Engineer: The target is a transposase from Hyphomicrobiales, possibly just one domain of it: MNPFPMGTGVKVWLSTGHTDMRCGFPSLALRVQEVLKHDPLGGHLFCFRGRRGDLVKLIWHDGQGACLFTKKLERGRFIWPNVEGGAVAITPAQLSYLLDYAF

The starting design is a minibinder of 85 residues: PPPTIIEVKALPNENPQLPGYRLAEVTVTKGGETVTQKMYYTRPAGGNFILHEIMAGNEEIKEIEVDDDDLFDALRKANDELDAQ

Backbone model:
Amino acid sequence: MNPFPMGTGVKVWLSTGHTDMRCGFPSLALRVQEVLKHDPLGGHLFCFRGRRGDLVKLIWHDGQGACLFTKKLERGRFIWPNVEGGAVAITPAQLSYLLDYAF
Amino acid sequence: PPPTIIEVKALPNENPQLPGYRLAEVTVTKGGETVTQKMYYTRPAGGNFILHEIMAGNEEIKEIEVDDDDLFDALRKANDELDAQ
């Protein structure tokens, strides 16, 4: 069961580059605000992948507090969009497939 | 000196929003300072490891700058010890 929101009103923004994954919520939220130009506290999901491809971090604010989700694959790499541009919007269904498809 | 994990302590998970997760309290030291952070985690069958950090209310969110491999190795060890009980 995923702890992050997946309702029809939730937008998912996916960072298309690699991110230094030693970051937690404060550093990733600053990146959302400064680099992606979005509101990290607006109730939407922001997703990042590390350079090695085996680690994903998602941040959101649930109205009560800051939340960070980290998933690390024991084997394989997340399949990630290979496009330039900083961020791309995806659907919650697309996010579910992305997190479930490890290669 | 780089941050070091000095303890991982299993705690009961009483959060009804995270059924099936385990709770660990991770203690890290860097330069004489100690930071303790509660982390919810799960390891579904098939070997993927999921870590979830929740900072609810007005609590300060602390960054633990521990290497991710070291953190996941420590949590994996704690998880395997619980499974062996």

How does it sit on the target?

Analyst: The structures here are computed, and every verdict on binding is a prediction drawn from their interfaces rather than a measurement. The binder's fourth strand runs along a target strand, with binder Phe49, Leu51 and Glu53 making backbone hydrogen bonds to target Lys72, Thr70 and Leu68, respectively. In the following loop, binder Ile61 and Glu63 meet the target stretch from Gly24 to Ser27. The binder's first helix rests against target Leu55 and forms salt bridges with target Arg52, Lys72 and Glu74.

Engineer: What does Y21L do?

Analyst: Binder Tyr21 sits in a loop and only grazes target Met1. Leucine there is predicted to weaken binding. The mutant has no reliable pose, and such a faint original contact does little to explain the loss.

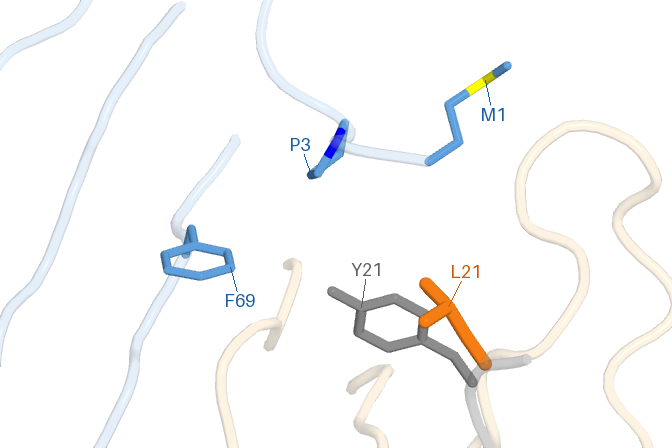
Y21L near target Met1, Pro3 and Phe69, with the old side chain gray, the new one orange and target residues blue. These views use one predicted model apiece and draw its polar contacts as dashes; the description keeps to bonds found in a majority of the models.

Engineer: How about N48R+F49E?

Analyst: Both are in the binder's fourth strand, where Asn48 lies against target Lys71 and Phe49 pairs with the backbone of target Lys72. Predicted binding is about unchanged, so the starting design stays. Binder Arg48 just brushes target Arg75, Glu49 has no lasting contact, and binder Leu51 loses its backbone bond to target Thr70. The contacts don't explain why this looser pairing is tolerated.

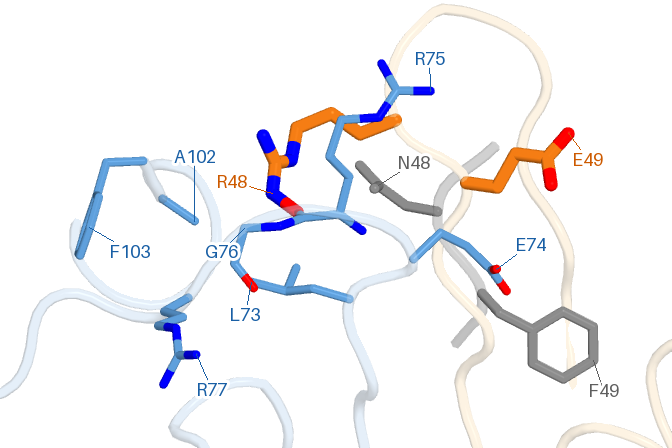
N48R+F49E, with the old binder laid onto the new pose, near target Leu73, Glu74, Arg75 and Arg77.

Engineer: And D69F+F72G, in the first helix?

Analyst: Binder Asp69 forms salt bridges with target Arg52 and Lys72, while binder Phe72 lies against target Leu55, Thr70 and Lys72. The pair is expected to hurt, and no dependable placement emerges. Removing both a complementary charge and a large packing surface is a plausible cause, and glycine may also loosen the helix, but these effects can't be separated.

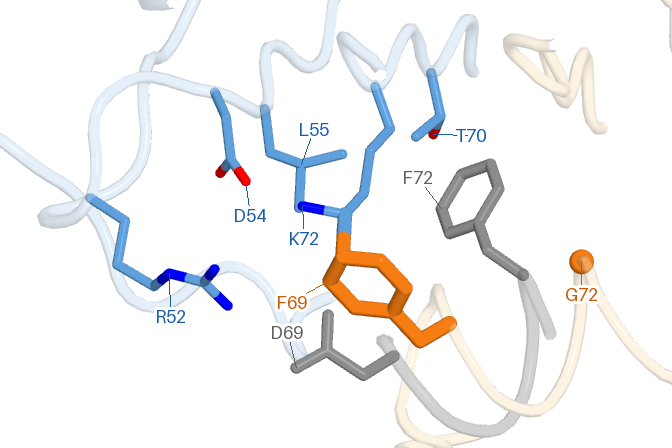
D69F+F72G beside target Arg52, Asp54, Leu55, Thr70 and Lys72.

Engineer: What happens with F72E alone?

Analyst: This replaces the binder ring covering target Leu55, Thr70 and Lys72 with an acid, and it is predicted to destabilize the complex. The new contacts are uncertain. A nearby lysine might seem to invite glutamate, but lysine also has a long hydrocarbon stem, and the site probably favors nonpolar packing.

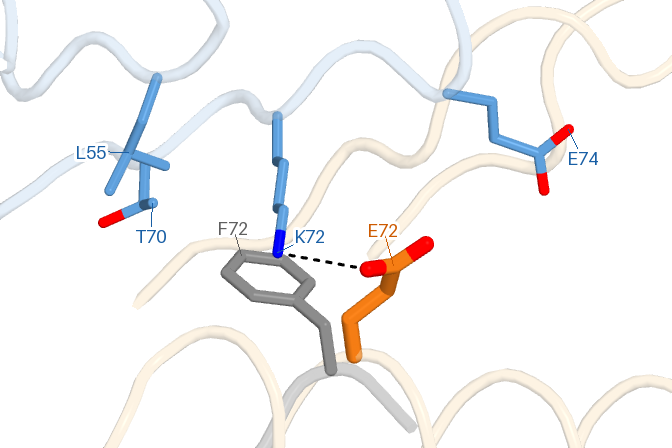
F72E among target Leu55, Thr70, Lys72 and Glu74.

Engineer: What about L18D+D69L?

Analyst: Binder Leu18, in a loop, skims target Pro3, and binder Asp69 pairs with target Arg52 and Lys72. Together the edits are predicted to weaken binding, leaving the pose unresolved. Leucine cannot form those salt bridges, which may account for the loss, though the new charge at binder position 18 could contribute.

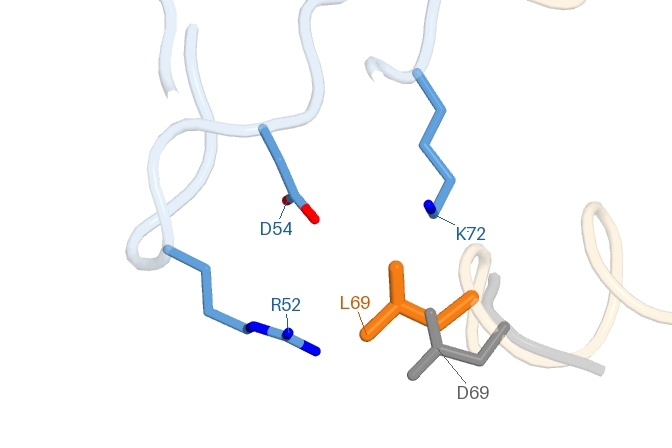
The D69L edit beside target Arg52, Asp54 and Lys72.

Engineer: How does E53I fare?

Analyst: Binder Glu53, in the fourth strand, bonds to the backbone of target Leu68 and rests against that residue. Isoleucine is expected to hurt, and the mutant cannot be placed with confidence. Isoleucine usually suits strands, so the cause may be local: this spot may prefer a flexible, unbranched or charged side chain.

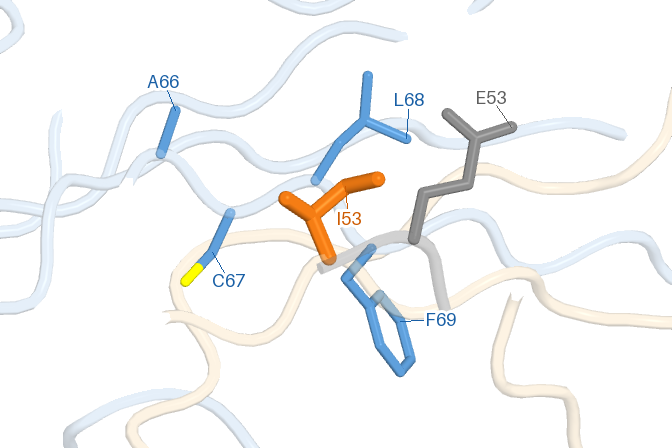
E53I laid onto the earlier design's pose, beside target Ala66, Cys67, Leu68 and Phe69.

Engineer: And F49Q+F72S?

Analyst: Binder Phe49 makes a backbone bond to target Lys72, and binder Phe72 covers target Leu55, Thr70 and Lys72. This combination is predicted to destabilize the complex, so the starting design remains the best design so far. There is no trustworthy pose. Losing the helix's ring would fit the F72E result, but this mutant doesn't isolate either edit.

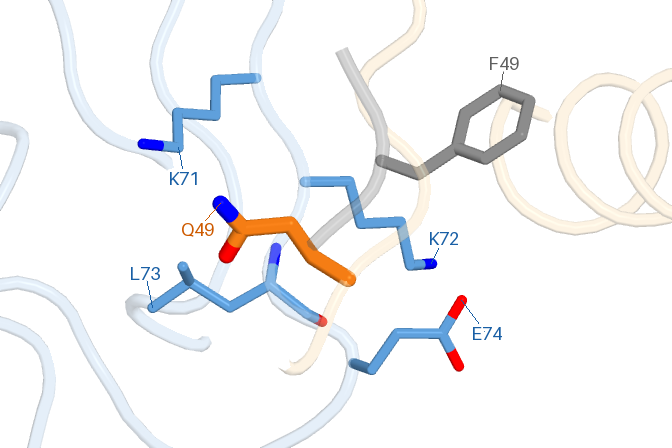
The F49Q edit laid onto the earlier design's pose, near target Lys71, Lys72, Leu73 and Glu74.

Engineer: What does D68Q do?

Analyst: Binder Asp68, in the first helix, sits against target Leu55. Glutamine is predicted to strengthen binding greatly, and this becomes the best design so far. Binder Gln68 keeps that contact, reaches target Met21 and hydrogen bonds to target Lys57. Its longer, neutral side chain probably suits these nonpolar neighbors while offering the lysine a polar tip. Elsewhere, binder Met55 meets target Ala66 and binder Glu65 forms a salt bridge with target Arg22, although binder His52 leaves target Phe69 and binder Phe72 leaves target Leu55.

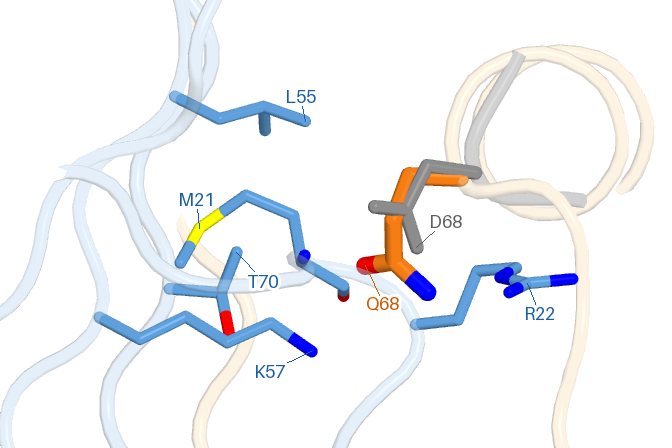
D68Q among target Met21, Arg22, Leu55, Lys57 and Thr70.

Engineer: With D68Q carried forward, what about F49Q+L51I?

Analyst: Binder Phe49 and Leu51 pair through their backbones with target Lys72 and Thr70. The edits are expected to help a great deal, and both are kept. The new residues make the same backbone bonds, so the contacts don't explain the gain. Isoleucine's preference for strands may steady the pairing, and glutamine may suit a position where the ring had no steady packing against the target, but neither can be credited alone.

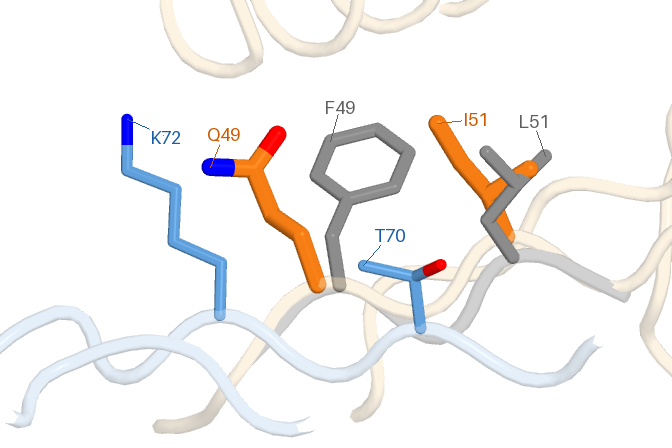
F49Q+L51I opposite target Thr70 and Lys72.

Engineer: And I50S, between those two?

Analyst: Binder Ile50 nestles against target Phe69 and Lys71. Serine is predicted to weaken binding and is not kept. It still touches target Phe69 but loses Lys71, while binder Ile61 picks up target Ala66. A small polar group probably covers the aromatic ring and lysine stem less well.

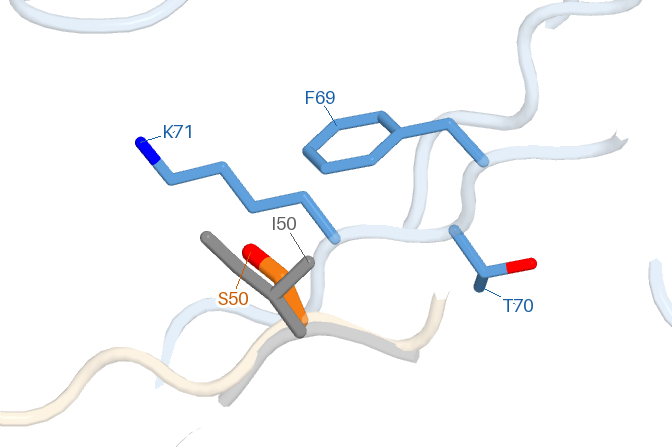
I50S beside target Phe69, Thr70 and Lys71.

Engineer: What happens with P44D?

Analyst: Binder Pro44, in the third strand, has no consistent contact with the target. The edit is predicted to stabilize the complex and joins the best design so far. Binder Asp44 forms a salt bridge with target Lys71, so the likely gain is a charge partner for a lysine already at the interface. Removing proline might also ease the strand's geometry.

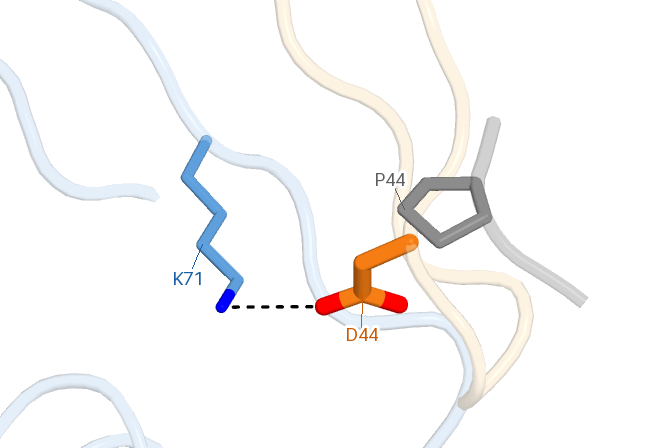
P44D beside target Lys71.

Engineer: How about E63T?

Analyst: Binder Glu63, in the loop after the fourth strand, lies against target Cys23, Gly24 and Pro26, and hydrogen bonds to target Gly24 and Ser27. Threonine is expected to make little difference and is not carried forward. It only grazes target Pro26, while binder Tyr21 gains a hydrogen bond to the backbone of target Met1. That may compensate, or the lost bonds may offer little advantage over bonds to water.

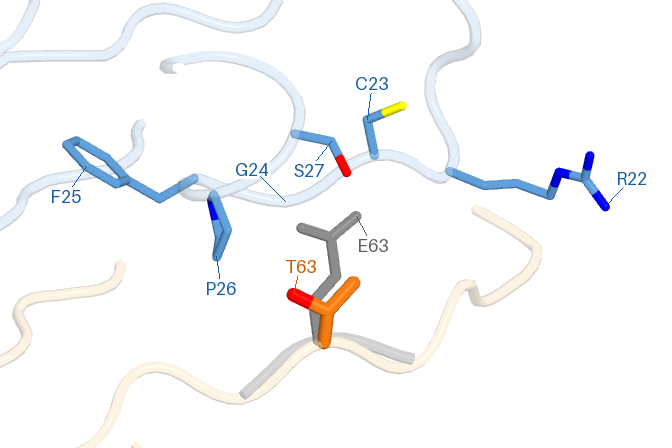
E63T beside the target stretch from Arg22 to Ser27.

Engineer: What about D44E+E53Y?

Analyst: Binder Asp44 has the salt bridge to target Lys71, and binder Glu53 pairs with target Leu68. This mutant is predicted to destabilize the complex severely. Binder Glu44 retains the bridge, but Tyr53 gives up target Leu68 for target Pro3, Trp60 and Phe69. Despite some new contacts elsewhere, binder Gln49 loses its backbone bond to target Lys72, and binder Asn48 loses its packing. The bulky ring may pull the strand out of alignment. That would fit the poor result for E53I, though D44E could share the blame.

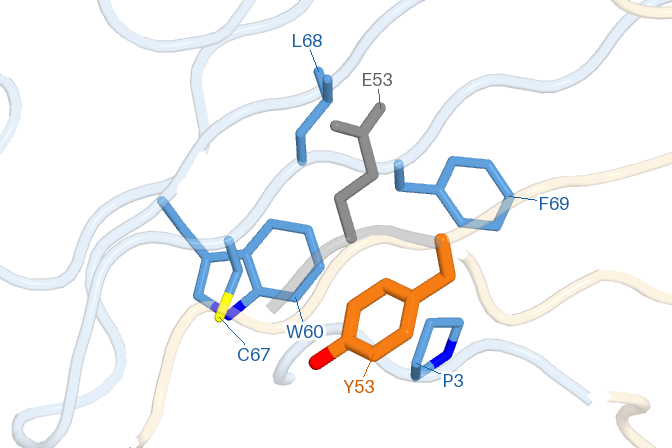
The E53Y edit near target Pro3, Trp60, Cys67, Leu68 and Phe69.

Engineer: And F72Q?

Analyst: In the best design so far, binder Phe72 rests on target Thr70 and Lys72. Glutamine is expected to hurt. It keeps only the contact with target Lys72, and binder Gln68 loses its hydrogen bond to target Lys57. Every mutant lacking this ring fares worse, suggesting that its nonpolar bulk helps seat the helix.

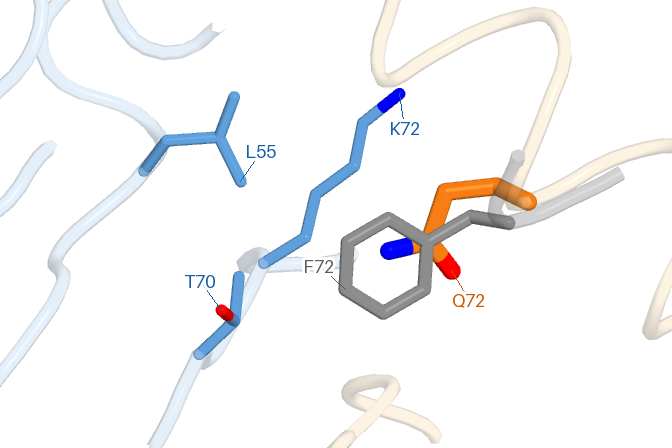
F72Q beside target Leu55, Thr70 and Lys72.

Engineer: How does N48I+G57L fare?

Analyst: These flank the paired strand. Binder Asn48 touches target Lys71 and Leu73 and bonds to the backbone of target Glu74, while binder Gly57, in a loop, makes a backbone bond with target Gln64. The edits are predicted to weaken binding sharply. Binder Ile48 takes over Gln49's backbone bond to target Lys72, binder Ile50 loses target Phe69 and Lys71, and binder Leu57 meets target His61. The strand appears to slip out of register. Losing either asparagine's polar tip or glycine's backbone freedom could be responsible.

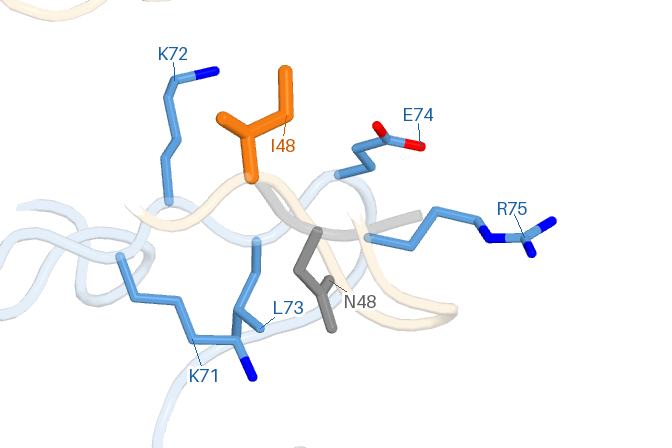
The N48I edit beside the target stretch from Lys71 to Arg75.

Engineer: What does I50M+I54Y do?

Analyst: In the fourth strand, binder Ile50 covers target Phe69 and Lys71, and binder Ile54 lightly brushes target Ala66 and Cys67. The predicted stability hardly changes, so neither edit is kept. Binder Met50 holds both of isoleucine's partners, consistent with a need for nonpolar bulk. Binder Tyr54 reaches target Asp62, Gly65 and Cys67, but binder Arg43 loses its salt bridge to target Glu74 and binder His52 its hydrogen bond to target Leu68. Gains and losses may cancel.

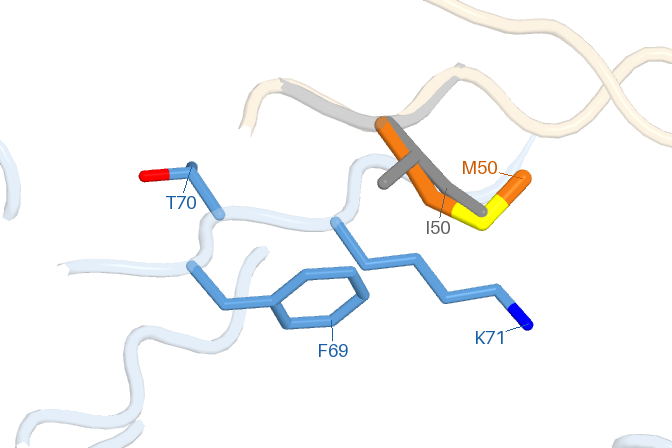
The I50M edit beside target Phe69, Thr70 and Lys71.

Engineer: And M55I?

Analyst: Binder Met55, also in the fourth strand, touches target Phe25 and Ala66 and pairs with the latter's backbone. Isoleucine is expected neither to help nor to hurt, and methionine stays. The backbone bond survives while the packing goes, which suggests the main chain matters more here.

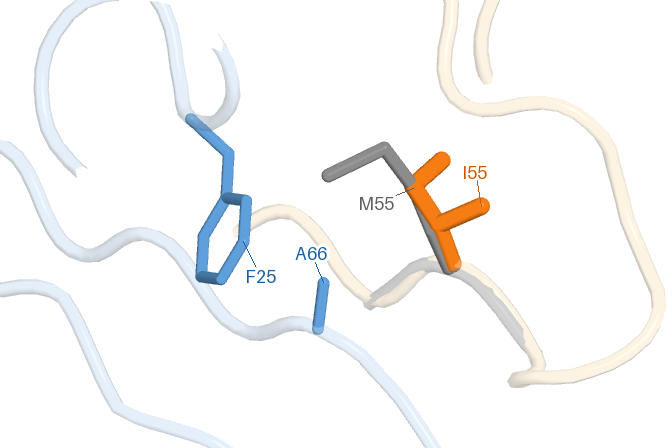
M55I near target Phe25 and Ala66.

Engineer: What about E65Q?

Analyst: Binder Glu65, in a loop, lies against target Arg22 and forms a salt bridge with it, but also sits near the like charge of target Asp20. Binding is predicted to stay about level, so the edit is not adopted. Binder Gln65 still rests on target Arg22. Neutralizing the side chain removes both an attraction and a repulsion, which probably offset each other.

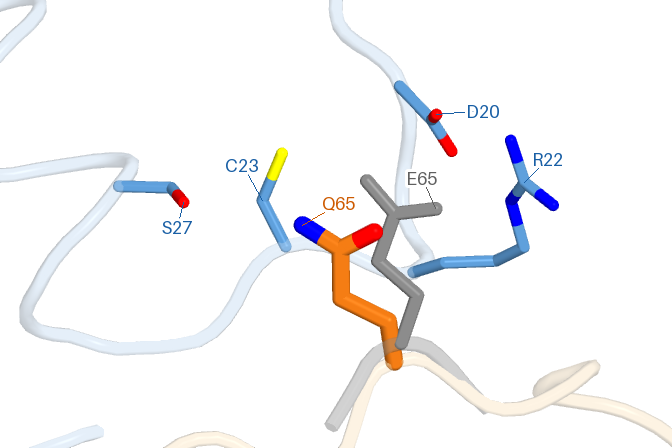
E65Q among target Asp20, Arg22, Cys23 and Ser27.

Engineer: Which design ranks best overall?

Analyst: The one carrying P44D+F49Q+L51I+D68Q, which together are predicted to strengthen binding greatly over the start, with a confidently modelled interface. Its sequence is: PPPTIIEVKALPNENPQLPGYRLAEVTVTKGGETVTQKMYYTRDAGGNQIIHEIMAGNEEIKEIEVDQDDLFDALRKANDELDAQ

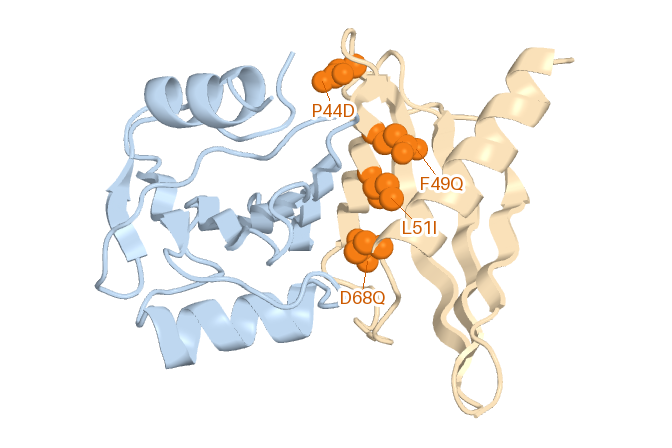
The whole final complex, with the target pale blue, the binder pale orange and the side chains that differ from the start as orange spheres.

Engineer: So what does this target want from a binder?

Analyst: The predictions favor a strand held in register, with binder positions 49, 51, 53 and 55 pairing with target Lys72, Thr70, Leu68 and Ala66, and binder Gly57 continuing to target Gln64. On that binder strand, they favor Gln49 and Ile51 together, a sizable nonpolar side chain at 50, and glutamate over isoleucine or tyrosine at 53. Nearby, they favor binder Asp44 opposite target Lys71.

In the binder's helix, they favor glutamine at 68 to reach target Met21 and Lys57, and phenylalanine at 72 against target Thr70 and Lys72. Binder Asp69 is probably worth keeping for target Arg52 and Lys72, though that evidence comes only from paired edits. Binder positions 55, 63 and 65 appear more forgiving.

The predictions argue against small or polar replacements at binder positions 50 and 72, and against combinations that disturb the strand pairing, such as branched nonpolar residues at both 48 and 57, even when they bring new contacts.